The binder covers a mixed surface on its target, a polymerase nucleotidyl transferase domain-containing protein. The site takes in an N-terminal helix with both charged and nonpolar side chains, a strand leading into a short helix and loop, and the C-terminal tail.

Target: MPDKGLGRKDIEDILHELKAGLRALYGERLVSVILYGSYARGEATDDSDIDVAVVLKGEVAPGREIDRMLDVTTDLSLEHNTLVGVIPVSVDALEKRNSPLLMNLRREGMSL

Starting nanobody: DVQLVESGGGLVQPGGSLRLSCAASGRTFSLYEMGWFRQAPGKEREFIGAISLEKDLTYYAVSEKGRFTISRDNSKNTLYLQMNSLRPEDTAVYYCAAGETRSTNFPGVKYDYWGQGTLVTVSS

The two are predicted to dock like this:
């Protein structure tokens, strides 16, 4: 039984539900949800995780934000039998910093 | 078997807004995912964004910085691109495109069908 045999419609459901959950959690602080990694590059396989950057207003303490999102991401991962990995990013960092991750988000990310 | 016609381009001042339309053949809306691209002079064609068939999930290249919104009107078989806060660097020919979803990736669509494009000029 293929546990990672997700179709495009399944990925769309996951992303829709994720954005809705994050909107409920963060309200106006949520600026955008950016798909990146193998799914955004067209290189995803059955083994690929769904990689998402969560863009937030204000100061971002990554450990606290990941902890805050945990119920949403865990529920989605269990419901759809795939890992939904999130990384929080401040709006300011996305606009101004040039780390490899941030450059990749700007170059290849898909804002939902 | 797929026909796409863009309209709504023209000359607009920096900071202005413009709404582009893409009229599609009837079957295109039921069979194909549609998206918007643009090509500035001397540059490669770049993806702006798309709207999915099943969930109306819109997604955009991050470079668009939230200034553009894609929507559709199924009763008119028309795809829209609302462009706000326009800048001179947005000057380009804008294309509507359609294709079959071929993978779970995003954009994940092989865009085989293209309109002729509509020119948007943002004068400084």

All structures and binding effects here are computed predictions, with no laboratory measurement behind them. Numbering is sequential along each chain and follows no antibody scheme. Each trial makes substitutions in the best nanobody so far, called the baseline, and is judged against it.

## Trial 1: L57→D, N105→Q, G108→Y, V109→K

Binder L57 rests against target E12, while N105 hydrogen-bonds to target R8 and A44 and touches G42. Binder G108 has no steady partner, and V109 grazes target R8. The set is predicted to be tolerated, without gain, so the baseline stays. D57 now hydrogen-bonds to target H16 and Q105 to the target's G42 backbone, perhaps offsetting the lost contacts.

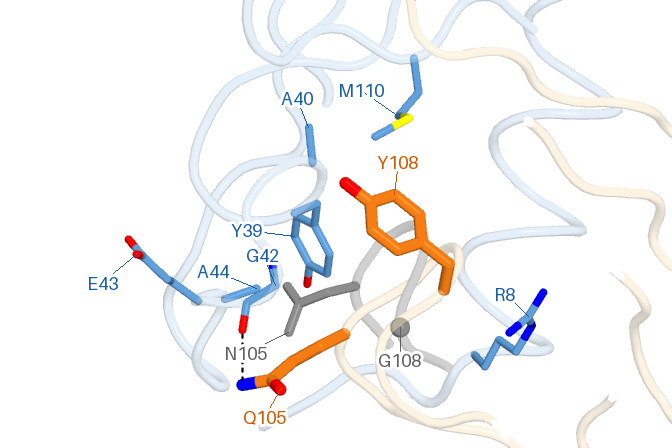
N105→Q and G108→Y near target R8, G42 and A44, with old side chains gray, new ones orange and target residues blue. Throughout, dashed lines are the polar contacts of just the one model drawn; the text follows the consensus of the predictions, so the two can differ.

## Trial 2: F106→V

In CDR3, F106 nestles among target R8, I11, L15 and L35 and shares a backbone hydrogen bond with target Y39. Predicted affinity falls sharply. No reliable bound arrangement emerges, probably because valine is too small to fill this largely nonpolar patch.

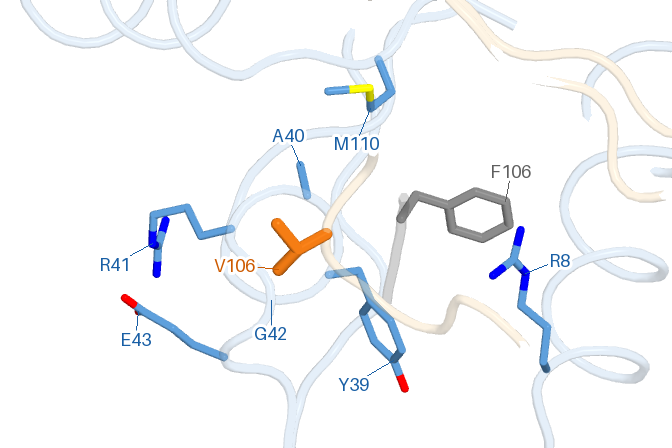
F106→V, overlaid on the baseline pose, near target R8, Y39 and M110.

## Trial 3: E54→D, K55→S, T101→E, G108→E

In CDR2, E54 brushes target K9 and K55 forms a salt bridge with target D13. Binder T101 and G108 lack steady contacts. The variant ranks lower. Its placement is uncertain; the added negative charge may suit the site poorly, but no substitution can be singled out.

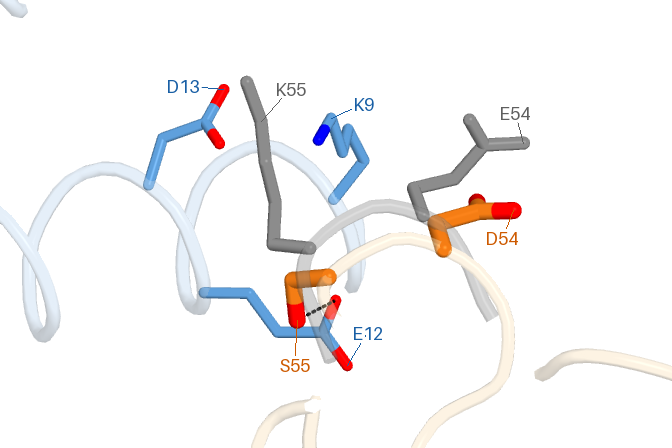
K55→S and E54→D beside target K9, E12 and D13.

## Trial 4: E33→A, P107→T, G108→R, K110→N

In CDR1, E33 forms a salt bridge with target R8. Binder P107 lies against target M110, while binder G108 and K110 have no steady partners. The combination is predicted to be very damaging. No dependable pose remains to inspect, though losing the salt bridge may contribute.

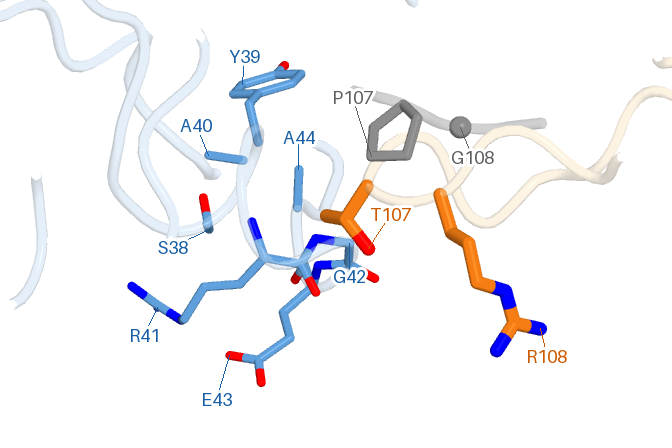
P107→T and G108→R, overlaid on the baseline pose, near target S38 through A44.

## Trial 5: E33→Q, T101→W, N105→Q, F106→E

Binder E33, N105 and F106 all meet target R8, and F106 also fills the nonpolar patch. T101 has no steady contact. This design is predicted to bind far more weakly. It cannot be placed reliably, and one plausible cost is burying a carboxylate where the aromatic ring sat.

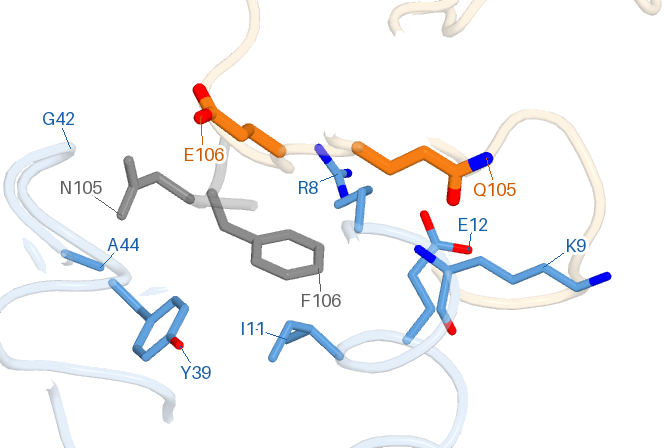
F106→E and N105→Q, overlaid on the baseline pose, near target R8, I11 and Y39.

## Trial 6: T104→D, N105→W, P107→E, G108→Y

Binder T104 skims target R8, I11 and Y39, N105 holds the target's G42–A44 loop, and P107 meets target M110. G108 lacks a steady partner. The variant ranks far lower. Without a trustworthy pose, the effects of two new acids and two bulky rings cannot be separated.

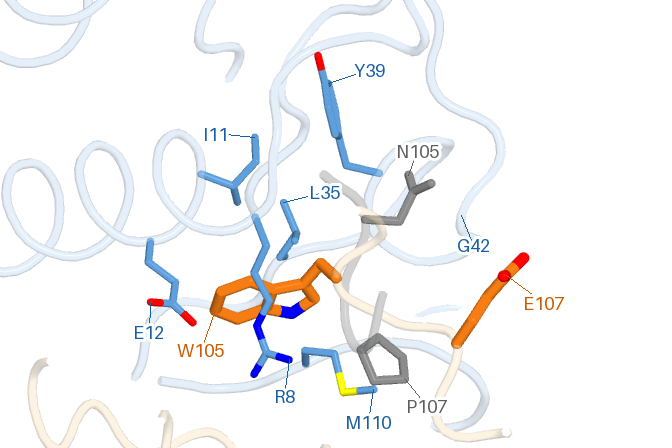
N105→W and P107→E near target R8, Y39, G42 and M110.

## Trial 7: K55→F, T58→I, N105→V, G108→V

Binder K55 pairs with target D13, T58 grazes target S111 and L112, N105 bonds to the target loop, and G108 makes no steady contact. These substitutions are predicted to weaken binding greatly. The bound geometry is unresolved, but stripping polar groups from binder positions 55 and 105 may be partly responsible.

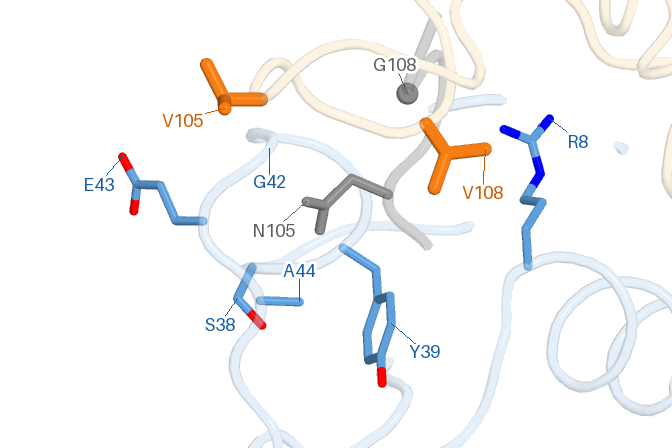
N105→V and G108→V, overlaid on the baseline pose, near target R8, G42 and A44.

## Trial 8: E54→R

Binder E54 makes only glancing contact with target K9. Reversing its charge is predicted to be severely damaging. No convincing pose results. Repulsion from the target's K9 and neighbouring R8 is a reasonable guess, since charges interact even without close packing.

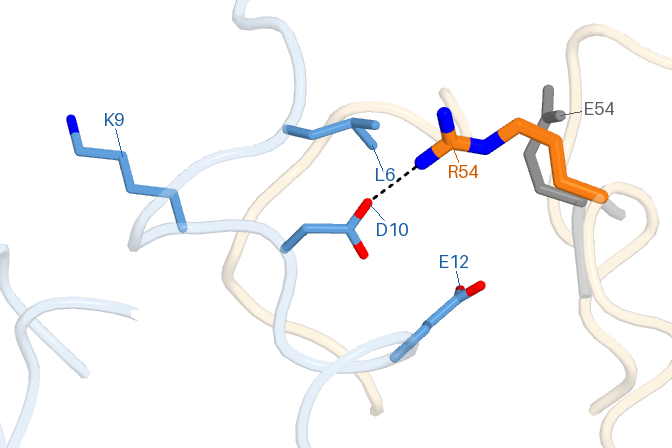
E54→R beside target L6, K9, D10 and E12.

## Trial 9: N105→F

Binder N105 bonds through its backbone to target R8 and through its side chain to the target's A44 backbone. With phenylalanine, predicted affinity falls. The ring lies against target R8, Y39 and A44, but both hydrogen bonds are gone, and packing apparently does not repay them.

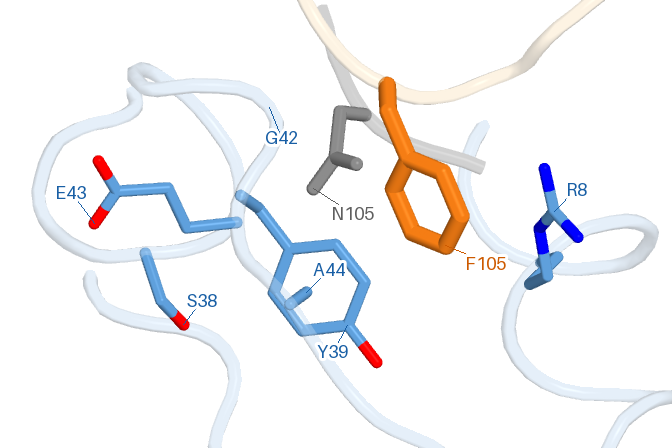
N105→F among target R8, Y39, G42 and A44.

## Trial 10: V109→K

Binder V109 only just reaches target R8. Lysine is predicted to be tolerated, ranking about level, and is not carried forward. It finds no steady partner, which suggests that this position contributes little to the interface.

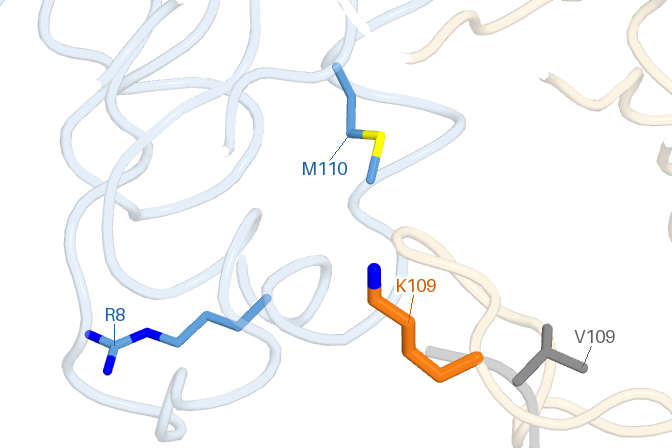
V109→K near target R8 and M110.

## Trial 11: S52→Y

In CDR2, S52 hydrogen-bonds to target E12. The tyrosine variant is predicted to bind much more weakly. It has no well-defined placement. Both side chains carry a hydroxyl, but tyrosine holds it much farther out, on a ring that probably crowds the target helix.

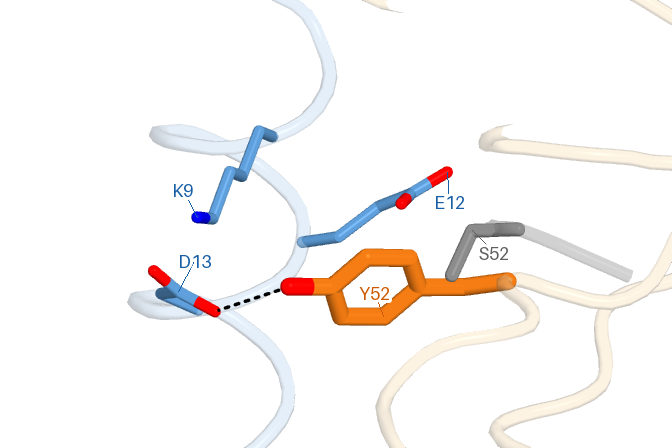
S52→Y beside target K9, E12 and D13.

## Trial 12: T104→L

In CDR3, T104 lightly touches target R8, I11 and Y39. Leucine is predicted to strengthen binding, and this design becomes the baseline. L104 settles against target G7, R8, Y39, T45 and D46, and binder N105 gains a hydrogen bond to the target's E43 backbone. The longer nonpolar side chain seems to fill space between the target's N-terminal helix and loop.

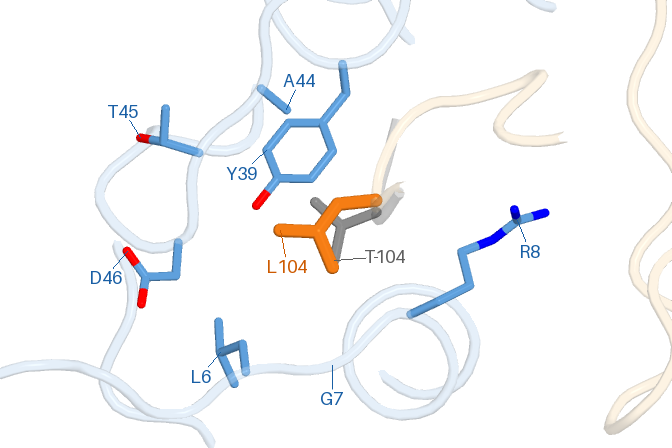
T104→L among target G7, R8, Y39, T45 and D46.

## Trial 13: Y32→N, E54→D, K55→S, L57→M

In the new baseline, Y32 has no steady contact and E54 leans on target K9. K55 meets target E12 and pairs with D13, while L57 touches target E12 and L15. The set is predicted to be advantageous, and all four substitutions join the baseline.

S55 trades the salt bridge for a hydrogen bond to target E12, which M57 also touches. N32 and D54 have no steady partners, and the binder's S103 backbone gains a bond to target R8. The new bonds may help, but credit belongs to the group. E54→D and K55→S also appeared in trial 3, so their companions or the changed baseline evidently matter.

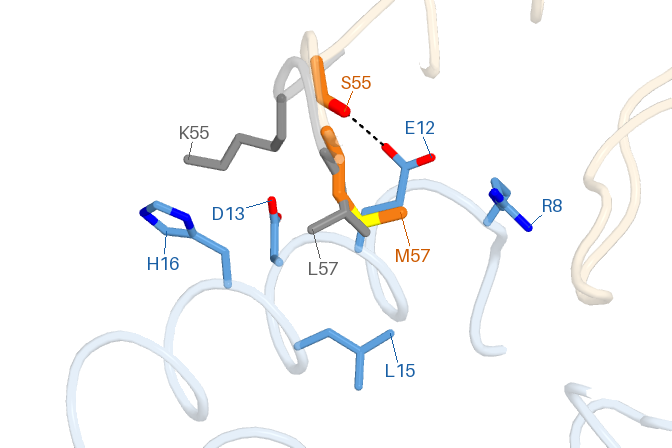
K55→S and L57→M near target E12, D13, L15 and H16.

## Trial 14: S52→I, L104→D, P107→A, G108→A

Binder S52 bonds to target E12, and L104 contacts target G7, Y39, T45 and D46. P107 and G108 graze target M110 and R8, respectively. Predicted affinity falls steeply. D104 gains a salt bridge with target K4 but gives up leucine's packing, I52 touches target E12 without bonding, and framework V62 loses its backbone bond to target G109. These losses likely outweigh the gains.

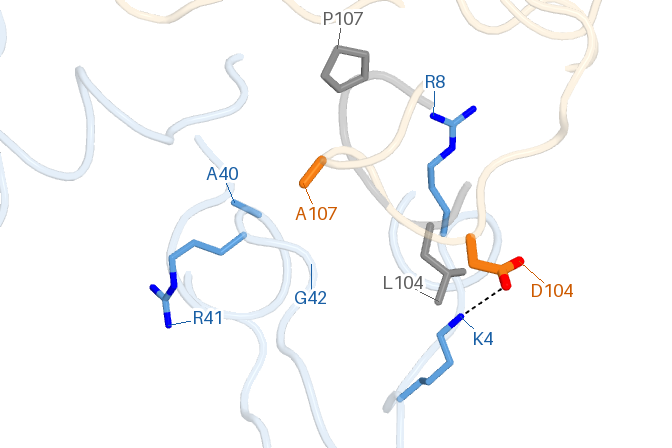
L104→D and P107→A near target K4, R8 and R41, with the baseline binder overlaid on the new pose.

## Trial 15: S55→R, N105→Y, F106→K, P107→N

Binder S55 bonds to target E12 and N105 to the target loop's backbone. F106 fills the nonpolar patch, and P107 brushes target M110. The design ranks much lower. The binder shifts: R55 pairs with target D13, Y105 merely touches target G42, K106 turns to target R107 and E108, and N107 has no steady partner. Vacating the patch and losing the loop bonds probably both cost, as may the broken bridge between binder E33 and target R8.

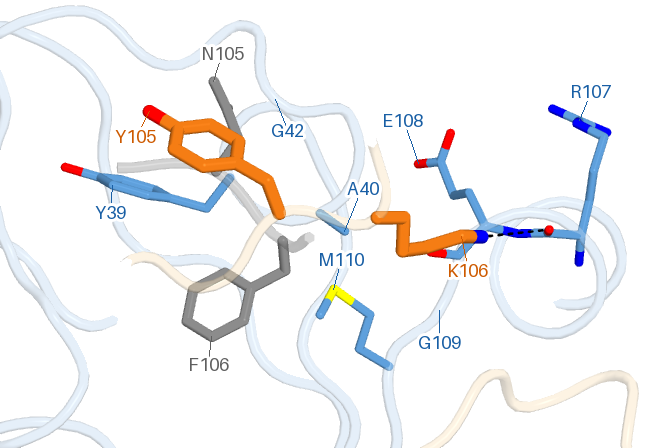
F106→K and N105→Y near target Y39, G42, R107 and E108.

## Trial 16: R102→D

Binder R102 lies alongside target R8. Aspartate is predicted to weaken binding. Despite its opposite charge, D102 scarcely reaches that arginine, and binder L104 loses contact with target D46. Reach and packing may matter more here than charge.

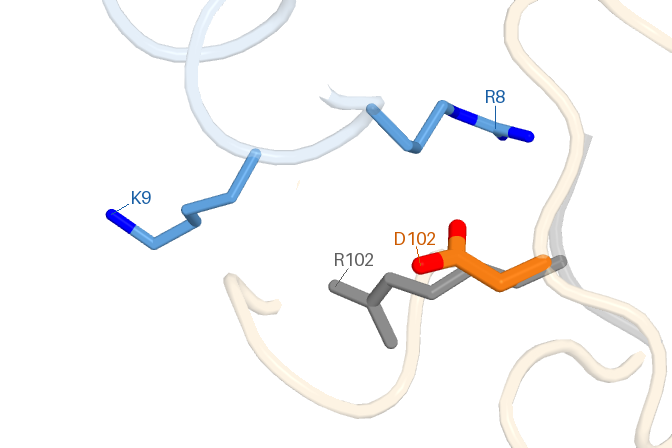
R102→D beside target R8 and K9.

## Trial 17: E33→A

Binder E33 forms a salt bridge with target R8. The alanine variant is predicted to bind more weakly. A33 makes no steady contact, the pose shifts, and binder L104 loses target G7 and T45. The bridge therefore seems to help position the binder.

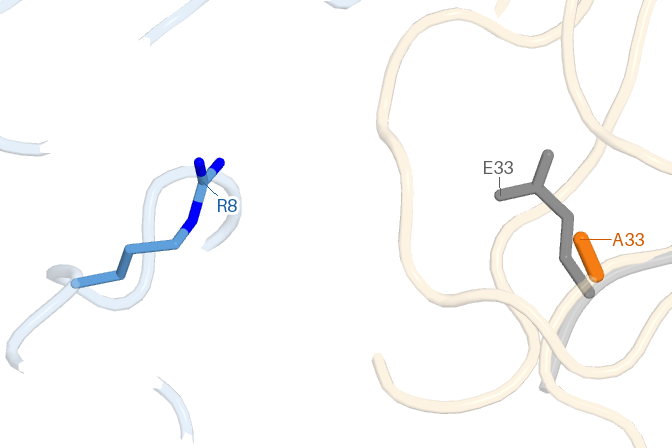
E33→A beside target R8.

## What the predictions favor

The best design comes from trial 13. It carries Y32→N, E54→D, K55→S, L57→M and T104→L, and ranks far higher than the start.

Final nanobody: DVQLVESGGGLVQPGGSLRLSCAASGRTFSLNEMGWFRQAPGKEREFIGAISLDSDMTYYAVSEKGRFTISRDNSKNTLYLQMNSLRPEDTAVYYCAAGETRSLNFPGVKYDYWGQGTLVTVSS

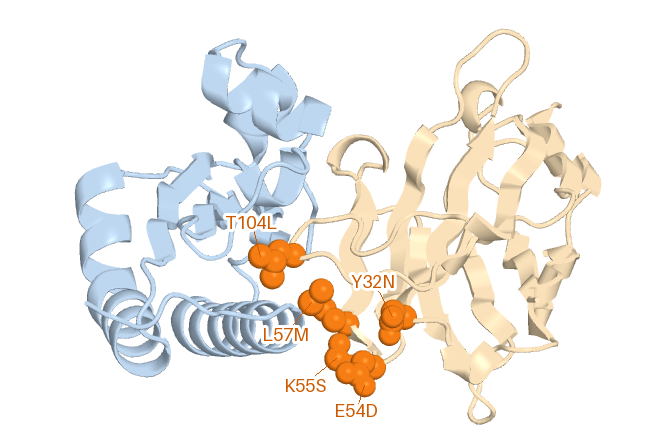
The final complex, with the target pale blue, the binder pale orange and side chains that differ from the start as orange spheres.

The predictions favor a CDR3 with leucine at 104 for packing, a small amide at 105 for the target loop's backbone, and phenylalanine at 106 for the nonpolar patch. Target R8 is best met by an acid at binder 33 and a long side chain, here arginine, at 102. Target E12 suits a small hydrogen-bond donor at binder 52, with S55 and M57 supported only as part of a group. Binder F47, Y59, Y60 and V62 hold the target's C-terminal region, though no trial varies them.

The predictions argue against bulk at binder 52, arginine at 54, aspartate at 102, an aromatic ring at 105, shrinking F106 and removing the acid at 33. Charges at binder 104 and 106 also look unfavorable, although they appear only alongside other substitutions.